The target was the HalOD1 output domain-containing protein from Halomicroarcula marina.

Target sequence: MATEDADAELSLPHPISGSWSPVTSPTVTLVETIAEAIGRETEAMPPLADAIDPDALDALLSRRYGENGDGLSVSFNYDGLRVTLDTDGYLYVQSRTGTDG

Starting nanobody, numbered sequentially along the chain: DVQLVESGGGVVQPGGSLRLSCVASGYTSDLYRMGWYRQAPGKEREKVAHINNEGNTLYADSAKGRFTISRDESKNTVYLQMNSLRPEDTAAYYCRARSGYDGASYWGQGTLVTVSS

This is the structural model for those sequences.
């Protein structure tokens, strides 16, 4: 489904639930998952670095992957989307609903 | 906001079974995973099992092969079927749900499981 308007912010008709593992890294998994869902090539996605430091995010999540206890989550805006990743290997992406677009 | 109510705890002999239930209510549309944790007296709270909206599950080593997490069709209720219970499973069991918007956790009040002869 590669029908995106190049000027429009990213959006999703339905939220994505998915999983990441240290083998592929959380940031690569995130961008690939969104790109597939909206029908874009990963090279055509907005740079993740504009939203969050991808190397820092990868290191934080991968270092704590699968640890005992309550774990950690990170949530941030990525273009028109809201992203949550956690140290138990889950990811969740939805269209942003904040007041400052 | 989001409220979680656990049920199904009790006293059971070693080798027995229990089924825990957790019902989520309130603003549940942003929840992306639910799970069970437990805390025995004097110990840190530990993961038992969790499940996401796609049905992906993960179990702590102590639970594998004996416990099964599942959810109902509405996805607002999760269950923990606990078989072959052992005295070391004695703990307060807590349901946890997490928001996909900000990662916030909601916790139930807990249900007590006691495994003893």
């Amino acid at each position: 489904m590669a029908t995106e308007d190049a000027d429009a912010e990213l959006s999703l008709p339905h939220p994505i639930s998915g999983s990441w593992s240290p083998v592929t890294s959380p940031t690569v998994t995130l961008v690939e998952t969104i790109a597939e869902a909206i029908g874009r090539e990963t090279e055509a996605m907005p740079p993740l670095a504009d939203a969050i430091d991808p190397d820092a995010l990868d290191a934080l999540l991968s270092r704590r992957y699968g640890e005992n206890g309550d774990g950690l989550s990170v949530s941030f805006n990525y273009d028109g989307l809201r992203v949550t990743l956690d140290t138990d290997g889950y990811l969740y992406v939805q269209s942003r609903t904040g007041t400052d677009g | 906001d989001v409220q979680l109510v656990e049920s199904g705890g009790g006293v059971v002999q070693p080798g027995g079974s229990l089924r825990l239930s957790c019902v989520a209510s309130g603003y549940t549309s942003d929840l992306y995973r639910m799970g069970w944790y437990r805390q025995a007296p004097g110990k840190e709270r530990e993961k038992v099992a969790h499940i996401n909206n796609e049905g992906n599950t993960l179990y702590a080593d102590s639970a594998k092969g004996r416990f099964t997490i599942s959810r109902d069709e509405s996805k607002n209720t999760v269950y923990l079927q606990m078989n072959s219970l052992r005295p070391e499973d004695t703990a307060a069991y807590y349901c946890r749900a997490r928001s996909g918007y900000d990662g916030a956790s909601y916790w139930g009040q807990g249900t007590l499981v006691t495994v003893s002869s």

Every structure and outcome here came from computer prediction, and none was measured in an experiment.

The first trial made two substitutions in the binder, Y32->T in CDR1 and S99->G in CDR3. With both in place, predicted affinity fell sharply. Y32 had rested against the target's T84, D86, Y90 and Y92 and hydrogen-bonded to D86, while S99 only grazed T84. The variant could not be placed reliably on the target. Threonine lacks the reach of an aromatic ring, and glycine can loosen a loop, so either might have been responsible.

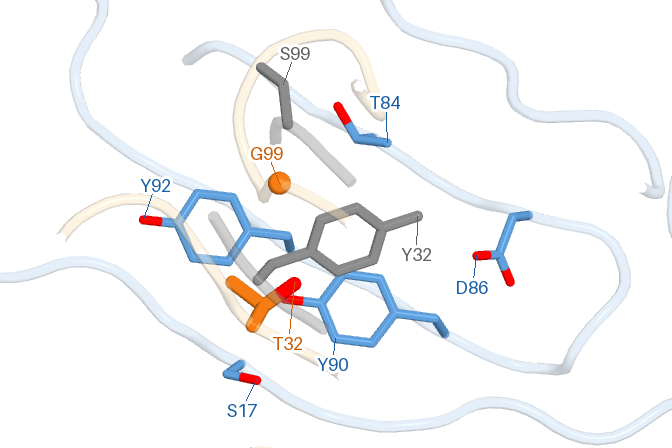
Y32->T and S99->G near target T84, D86, Y90 and Y92, with old side chains gray, new ones orange and target residues blue. Here and below, any dashes link polar atoms that lie close in one sampled model; only those that persist from model to model count as bonds in the text.

Next came R96->E in CDR3. Put simply, it made the binder stick more tightly in the prediction. The arginine had lain against the target's D70 and hydrogen-bonded to its backbone, whereas the glutamate made no lasting contact. The binder's Y37 and R98 took up contacts with D70, although H50 lost some of its hold on target D88 and Y90. The benefit was presumably indirect, through rearranged neighbors. R96->E entered the parent sequence, the best design so far.

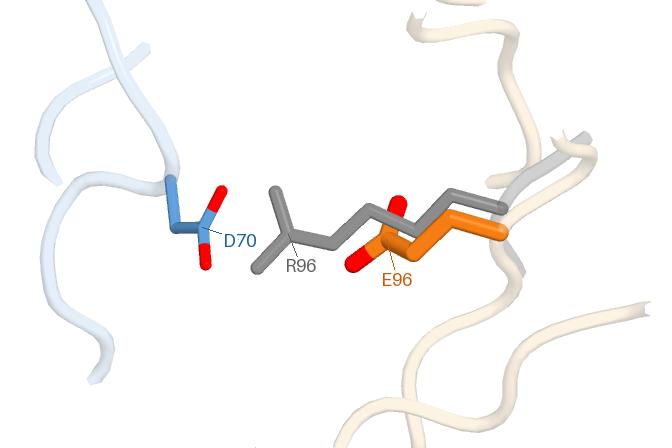
R96->E beside target D70.

In trial 3, it was H50->E in CDR2 and G100->D in CDR3 that were evaluated, and the result was a far looser predicted binder than the parent. H50 had sat against the target's Y90, and G100 had made a backbone hydrogen bond to T84. No dependable binding pose remained. Two more acids may have been unwelcome near the target's D86 and D88, or position 100 may have lacked room for a side chain.

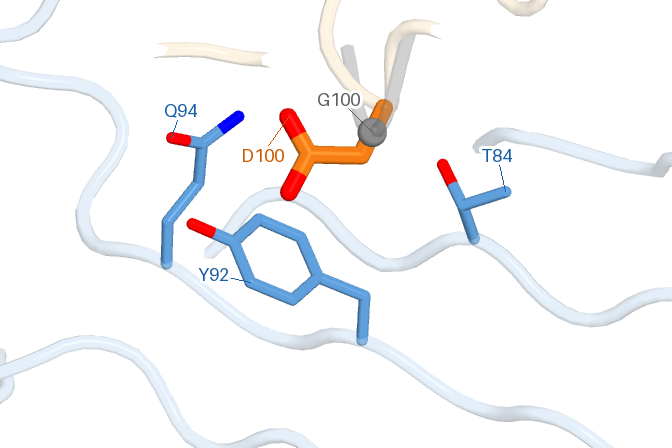
G100->D near target T84, Y92 and Q94, with the variant laid onto the parent's pose.

Trial 4 tried R33->W in CDR1, which was likely a large setback. The arginine had formed salt bridges with the target's D86 and D88 and leaned on Y90. With tryptophan, the model could not settle on a complex. The charge pairing was gone, and a broad, rigid ring may also have been hard to fit where a flexible chain had been.

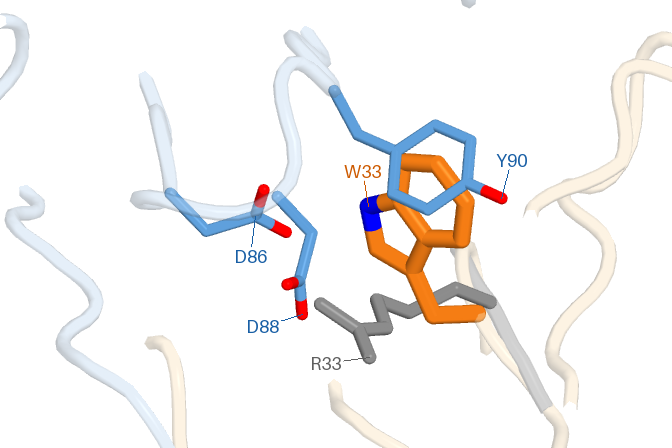
R33->W near target D86, D88 and Y90, with the variant laid onto the parent's pose.

Trial 5 combined L58->R in CDR2 with G103->T in CDR3. In terms of binding, the pair presumably made the design inferior to the parent. Leucine had rested on the target's D88, but arginine hydrogen-bonded to Y65 instead. T103 lay against target S73 and V74 without the backbone hydrogen bond that glycine had made to S75. The new contacts apparently did not repay the lost ones, though the cost could not be assigned to either substitution.

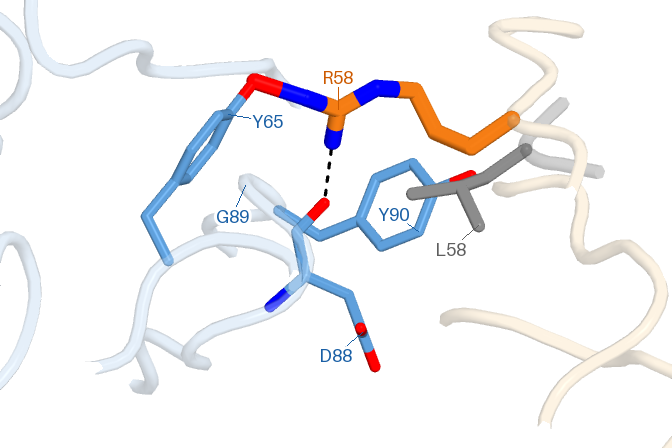
L58->R among target Y65, D88, G89 and Y90.

When the binder carried R33->V and the CDR2 substitution N56->T, in trial 6, its predicted affinity rose. Valine gave up the salt bridges but stayed against the target's Y90, and the binder's R98 gained a salt bridge to D88. T56 kept the backbone hydrogen bond to Y90 and added packing there, losing asparagine's bond to target S19. So arginine was dispensable at 33, which suggested that tryptophan's trouble had been bulk. Both substitutions were carried forward.

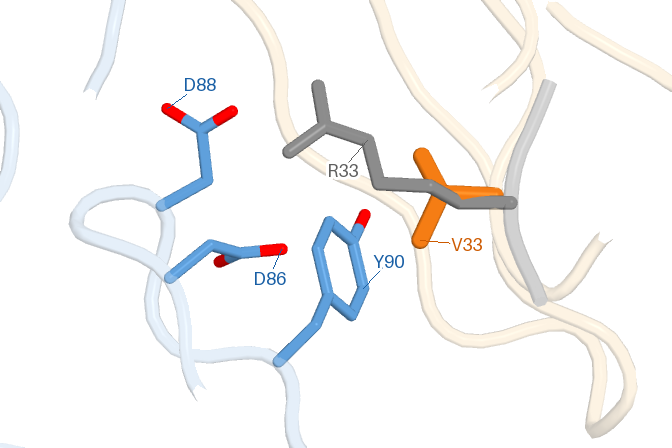
R33->V beside target D86, D88 and Y90.

Trial 7 introduced N53->D in CDR2 and S99->D in CDR3. In short, these made the modelled binder hold on more tightly. N53 had only brushed the target's S17 and Y92, whereas aspartate, a good acceptor, hydrogen-bonded to S17. D99, like the serine, hardly reached target T84. Elsewhere, the binder's D30 engaged Y92, and D102 made a backbone hydrogen bond to S75. Both substitutions joined the parent sequence, with their separate shares unknown.

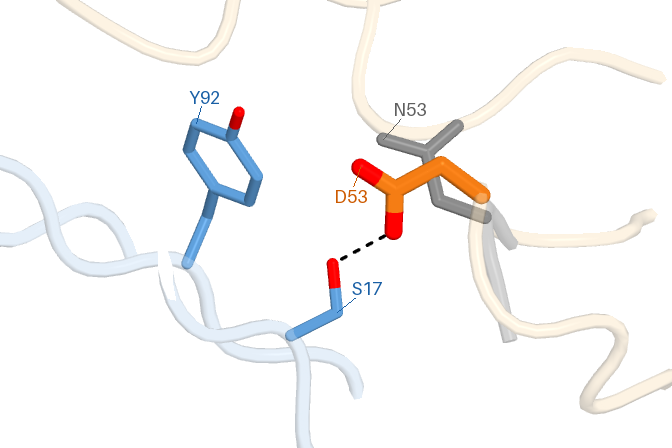
N53->D beside target S17 and Y92.

The substitution evaluated in trial 8 was Y32->L, and it gave a much weaker predicted binder than the parent. Tyrosine had spanned the target's T84, Y90, L91 and Y92 while hydrogen-bonding to D86. Leucine, hydrophobic but with neither a flat ring nor a hydroxyl, left no credible pose. Together with the threonine result, this suggested that the site needed tyrosine's shape, its hydrogen bond, or both.

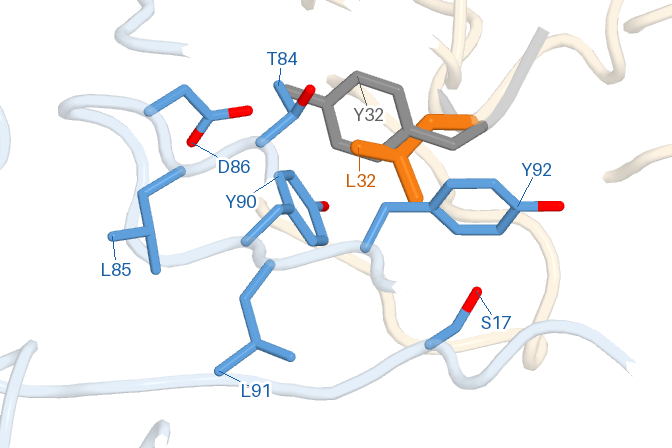
Y32->L near target T84, D86, Y90 and Y92, with the variant laid onto the parent's pose.

Trial 9 paired V33->R with R98->E in CDR3, which was likely a major step backward. R33 regained its salt bridges to the target's D86 and D88, but R98's bridges to those same residues disappeared. E98 hydrogen-bonded to target S73 and put a negative charge close to D86. The pose shifted, and the binder's K47 lost its hold on N68. Since earlier designs had tolerated R33, repulsion at 98 was the more plausible cause.

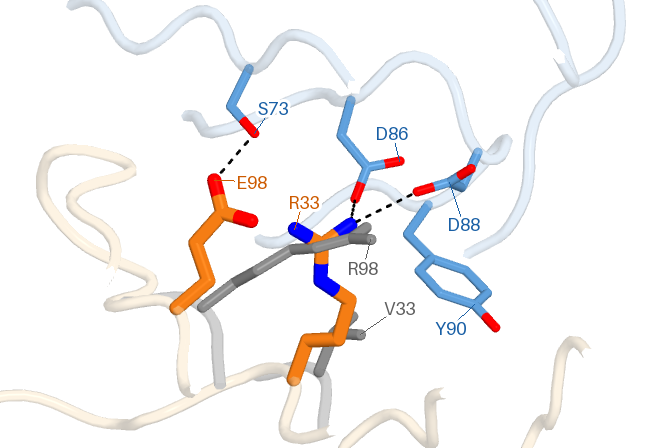
V33->R and R98->E near target S73, D86, D88 and Y90.

For trial 10, the substitutions were E54->P in CDR2 and Y101->W in CDR3. As far as binding went, they presumably left the design on par with the parent. Proline rested on the target's S17, as glutamate had. Tryptophan kept tyrosine's packing and backbone hydrogen bond at target R82 and extended to S75, Q94 and R96. The extra contacts brought no clear net gain, and neither substitution was kept.

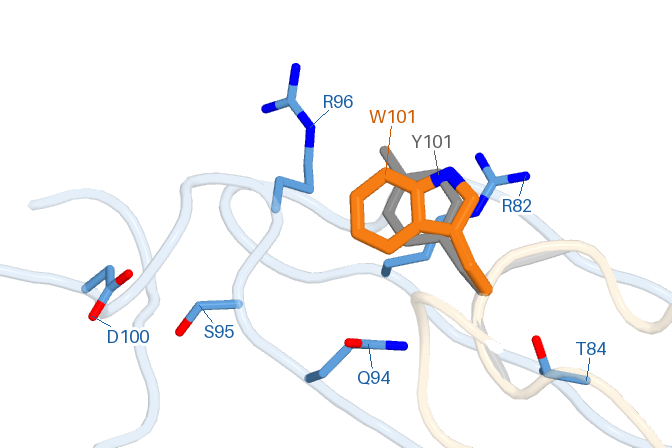
Y101->W near target R82, T84, Q94 and R96.

With Y101->D, in trial 11, the binder's expected affinity dropped steeply. One might have imagined aspartate pairing with the target's R82, but it formed no stable contact, and tyrosine's packing and backbone hydrogen bond there both vanished. The binder's H50 also came away from Y90. Given that tryptophan had been tolerated, this position seemed to need a ring lying along the arginine more than an opposite charge.

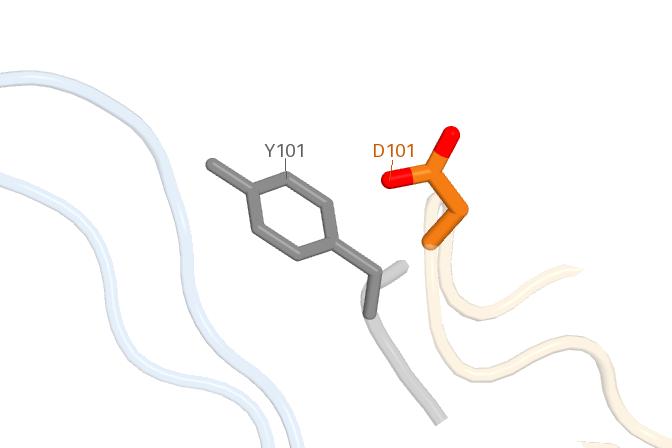
Y101->D, with the parent binder laid onto the new pose.

Trial 12 restored two starting residues, through D53->N and T56->N. Simply put, the binder was predicted to stick about as well as before. N53 lost the hydrogen bond to the target's S17, and N56 kept its backbone bond to Y90 without threonine's packing. Those side-chain contacts apparently mattered little, hinting that the earlier gains owed more to V33 and D99, though neither was tested alone. The parent stayed unchanged.

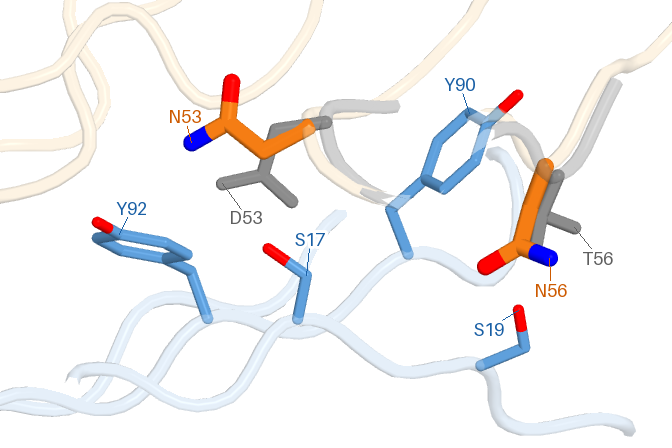
D53->N and T56->N near target S17, S19, Y90 and Y92.

In trial 13, D30->N in CDR1 and D99->A were under evaluation, and the computed result was a far looser binder than the parent. D30 had pressed against the target's Y92 and hydrogen-bonded to it, but N30 found no steady partner. A99 just skimmed target Y90, and the binder adopted a different pose. D99 had made so little contact that any role it played was probably indirect, perhaps in shaping CDR3.

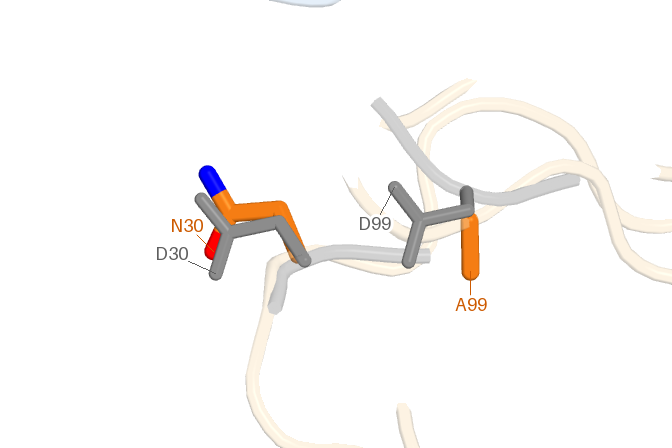
D30->N and D99->A, with the parent binder laid onto the new pose.

Trial 14 made the single substitution D30->S, likely a wash. Serine preserved both the hydrogen bond and the packing with the target's Y92, so negative charge seemed unnecessary at position 30. That turned suspicion for the previous result toward D99->A, although asparagine might simply have fitted less well than serine. The parent kept D30.

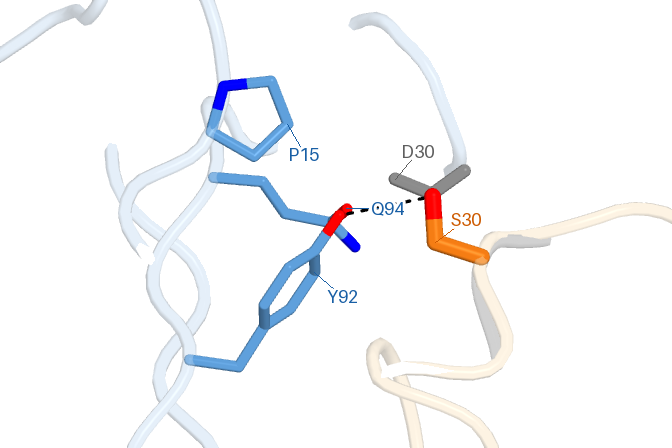
D30->S near target P15, Y92 and Q94.

Trial 15 brought together T56->D and G103->N. In binding terms, they presumably left the design far below the parent. D56 retained the backbone hydrogen bond to the target's Y90 but not the packing. N103 hydrogen-bonded to target S73 and S75, yet the backbone bonds from binder positions 102 and 103 to S75 were lost. As with threonine earlier, a side chain at 103 may have disturbed the close backbone approach, though the added charge at 56 could also have hurt.

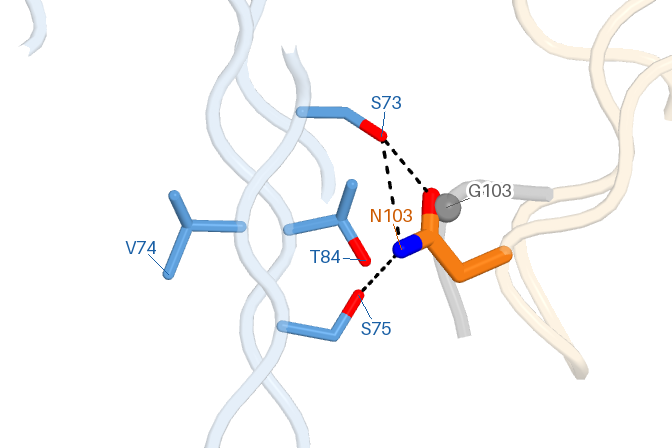
G103->N beside target S73, V74, S75 and T84.

Once the binder carried I51->N and L58->F, both in CDR2, its predicted affinity in trial 16 fell a long way. I51 had scarcely met the target's Y90, while L58 had rested on D88, and the variant yielded no trustworthy complex. Isoleucine at 51 usually faces the nanobody's core, so a polar replacement might have unsettled the loop. Phenylalanine might equally have crowded the interface.

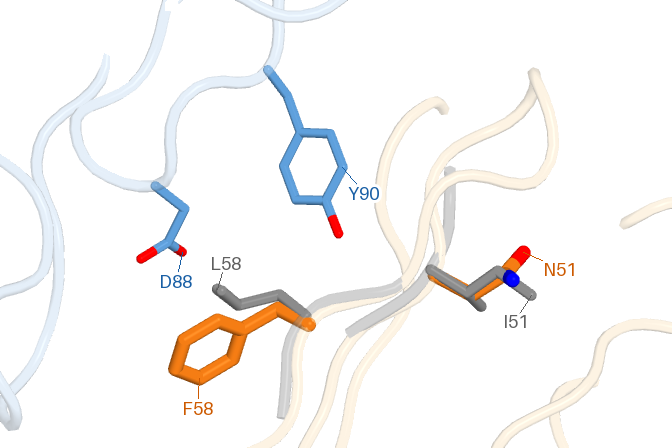
I51->N and L58->F near target D88 and Y90, with the variant laid onto the parent's pose.

Trial 17 tested T56->S. In plain terms, the modelled binder held on about as tightly as before. Serine kept the backbone hydrogen bond to the target's Y90, although packing on that ring was lost both here and at the binder's H50. As with asparagine, the backbone bond seemed to count for more than the side chain. The parent kept T56.

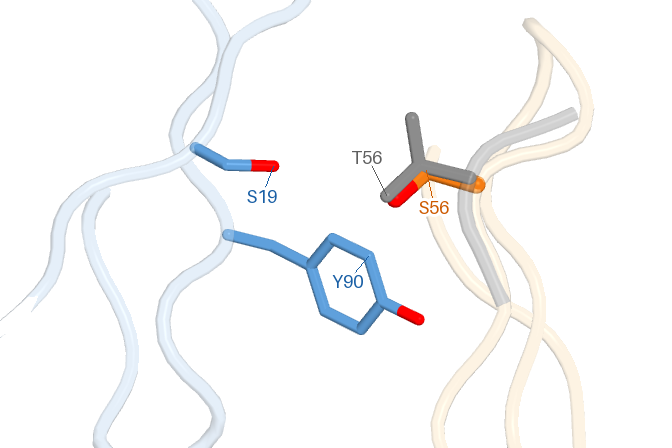
T56->S beside target S19 and Y90.

The best design overall was therefore the one from trial 7, carrying R33->V, N53->D, N56->T, R96->E and S99->D. It was predicted to bind far better than the starting nanobody, with a confidently modelled interface.

Final sequence: DVQLVESGGGVVQPGGSLRLSCVASGYTSDLYVMGWYRQAPGKEREKVAHINDEGTTLYADSAKGRFTISRDESKNTVYLQMNSLRPEDTAAYYCEARDGYDGASYWGQGTLVTVSS

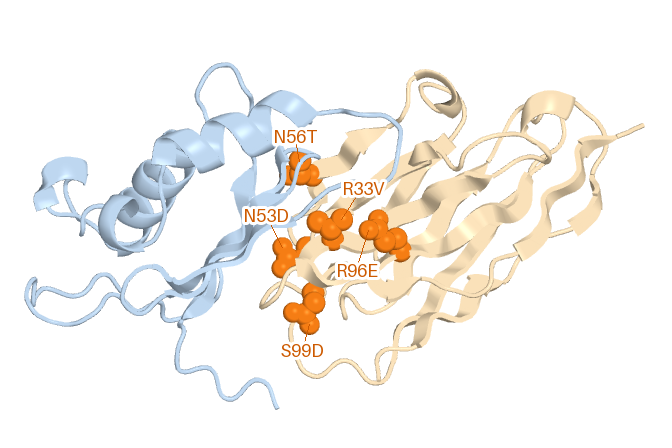
The final complex, with the target pale blue, the binder pale orange and side chains that differ from the start as orange spheres.

So what did this target want? The predictions favored a binder that covered the strands bearing target T84, Y90 and Y92, with tyrosine at binder position 32 reaching D86, and with V33 and H50 against Y90. They favored an aromatic residue at 101 against target R82, and arginine at 98 facing D86 and D88. The framework contributed too, with K47 at target N68 and D88, and Y37 and R45 at D70.

Glutamate was preferred to arginine at binder position 96 despite making no steady contact. Aspartate at 99, glycines at 100 and 103, I51 and L58 all looked worth keeping, though that evidence came from paired substitutions. Positions 30, 53, 54 and 56 allowed some variation, with aspartate or serine serving at 30, and threonine, serine or asparagine at 56.

The predictions argued against shrinking the aromatic side chains at 32 and 101, putting a bulky ring at 33, placing acids near the target's D86 and D88, and adding side chains where the CDR3 backbone ran close to the target.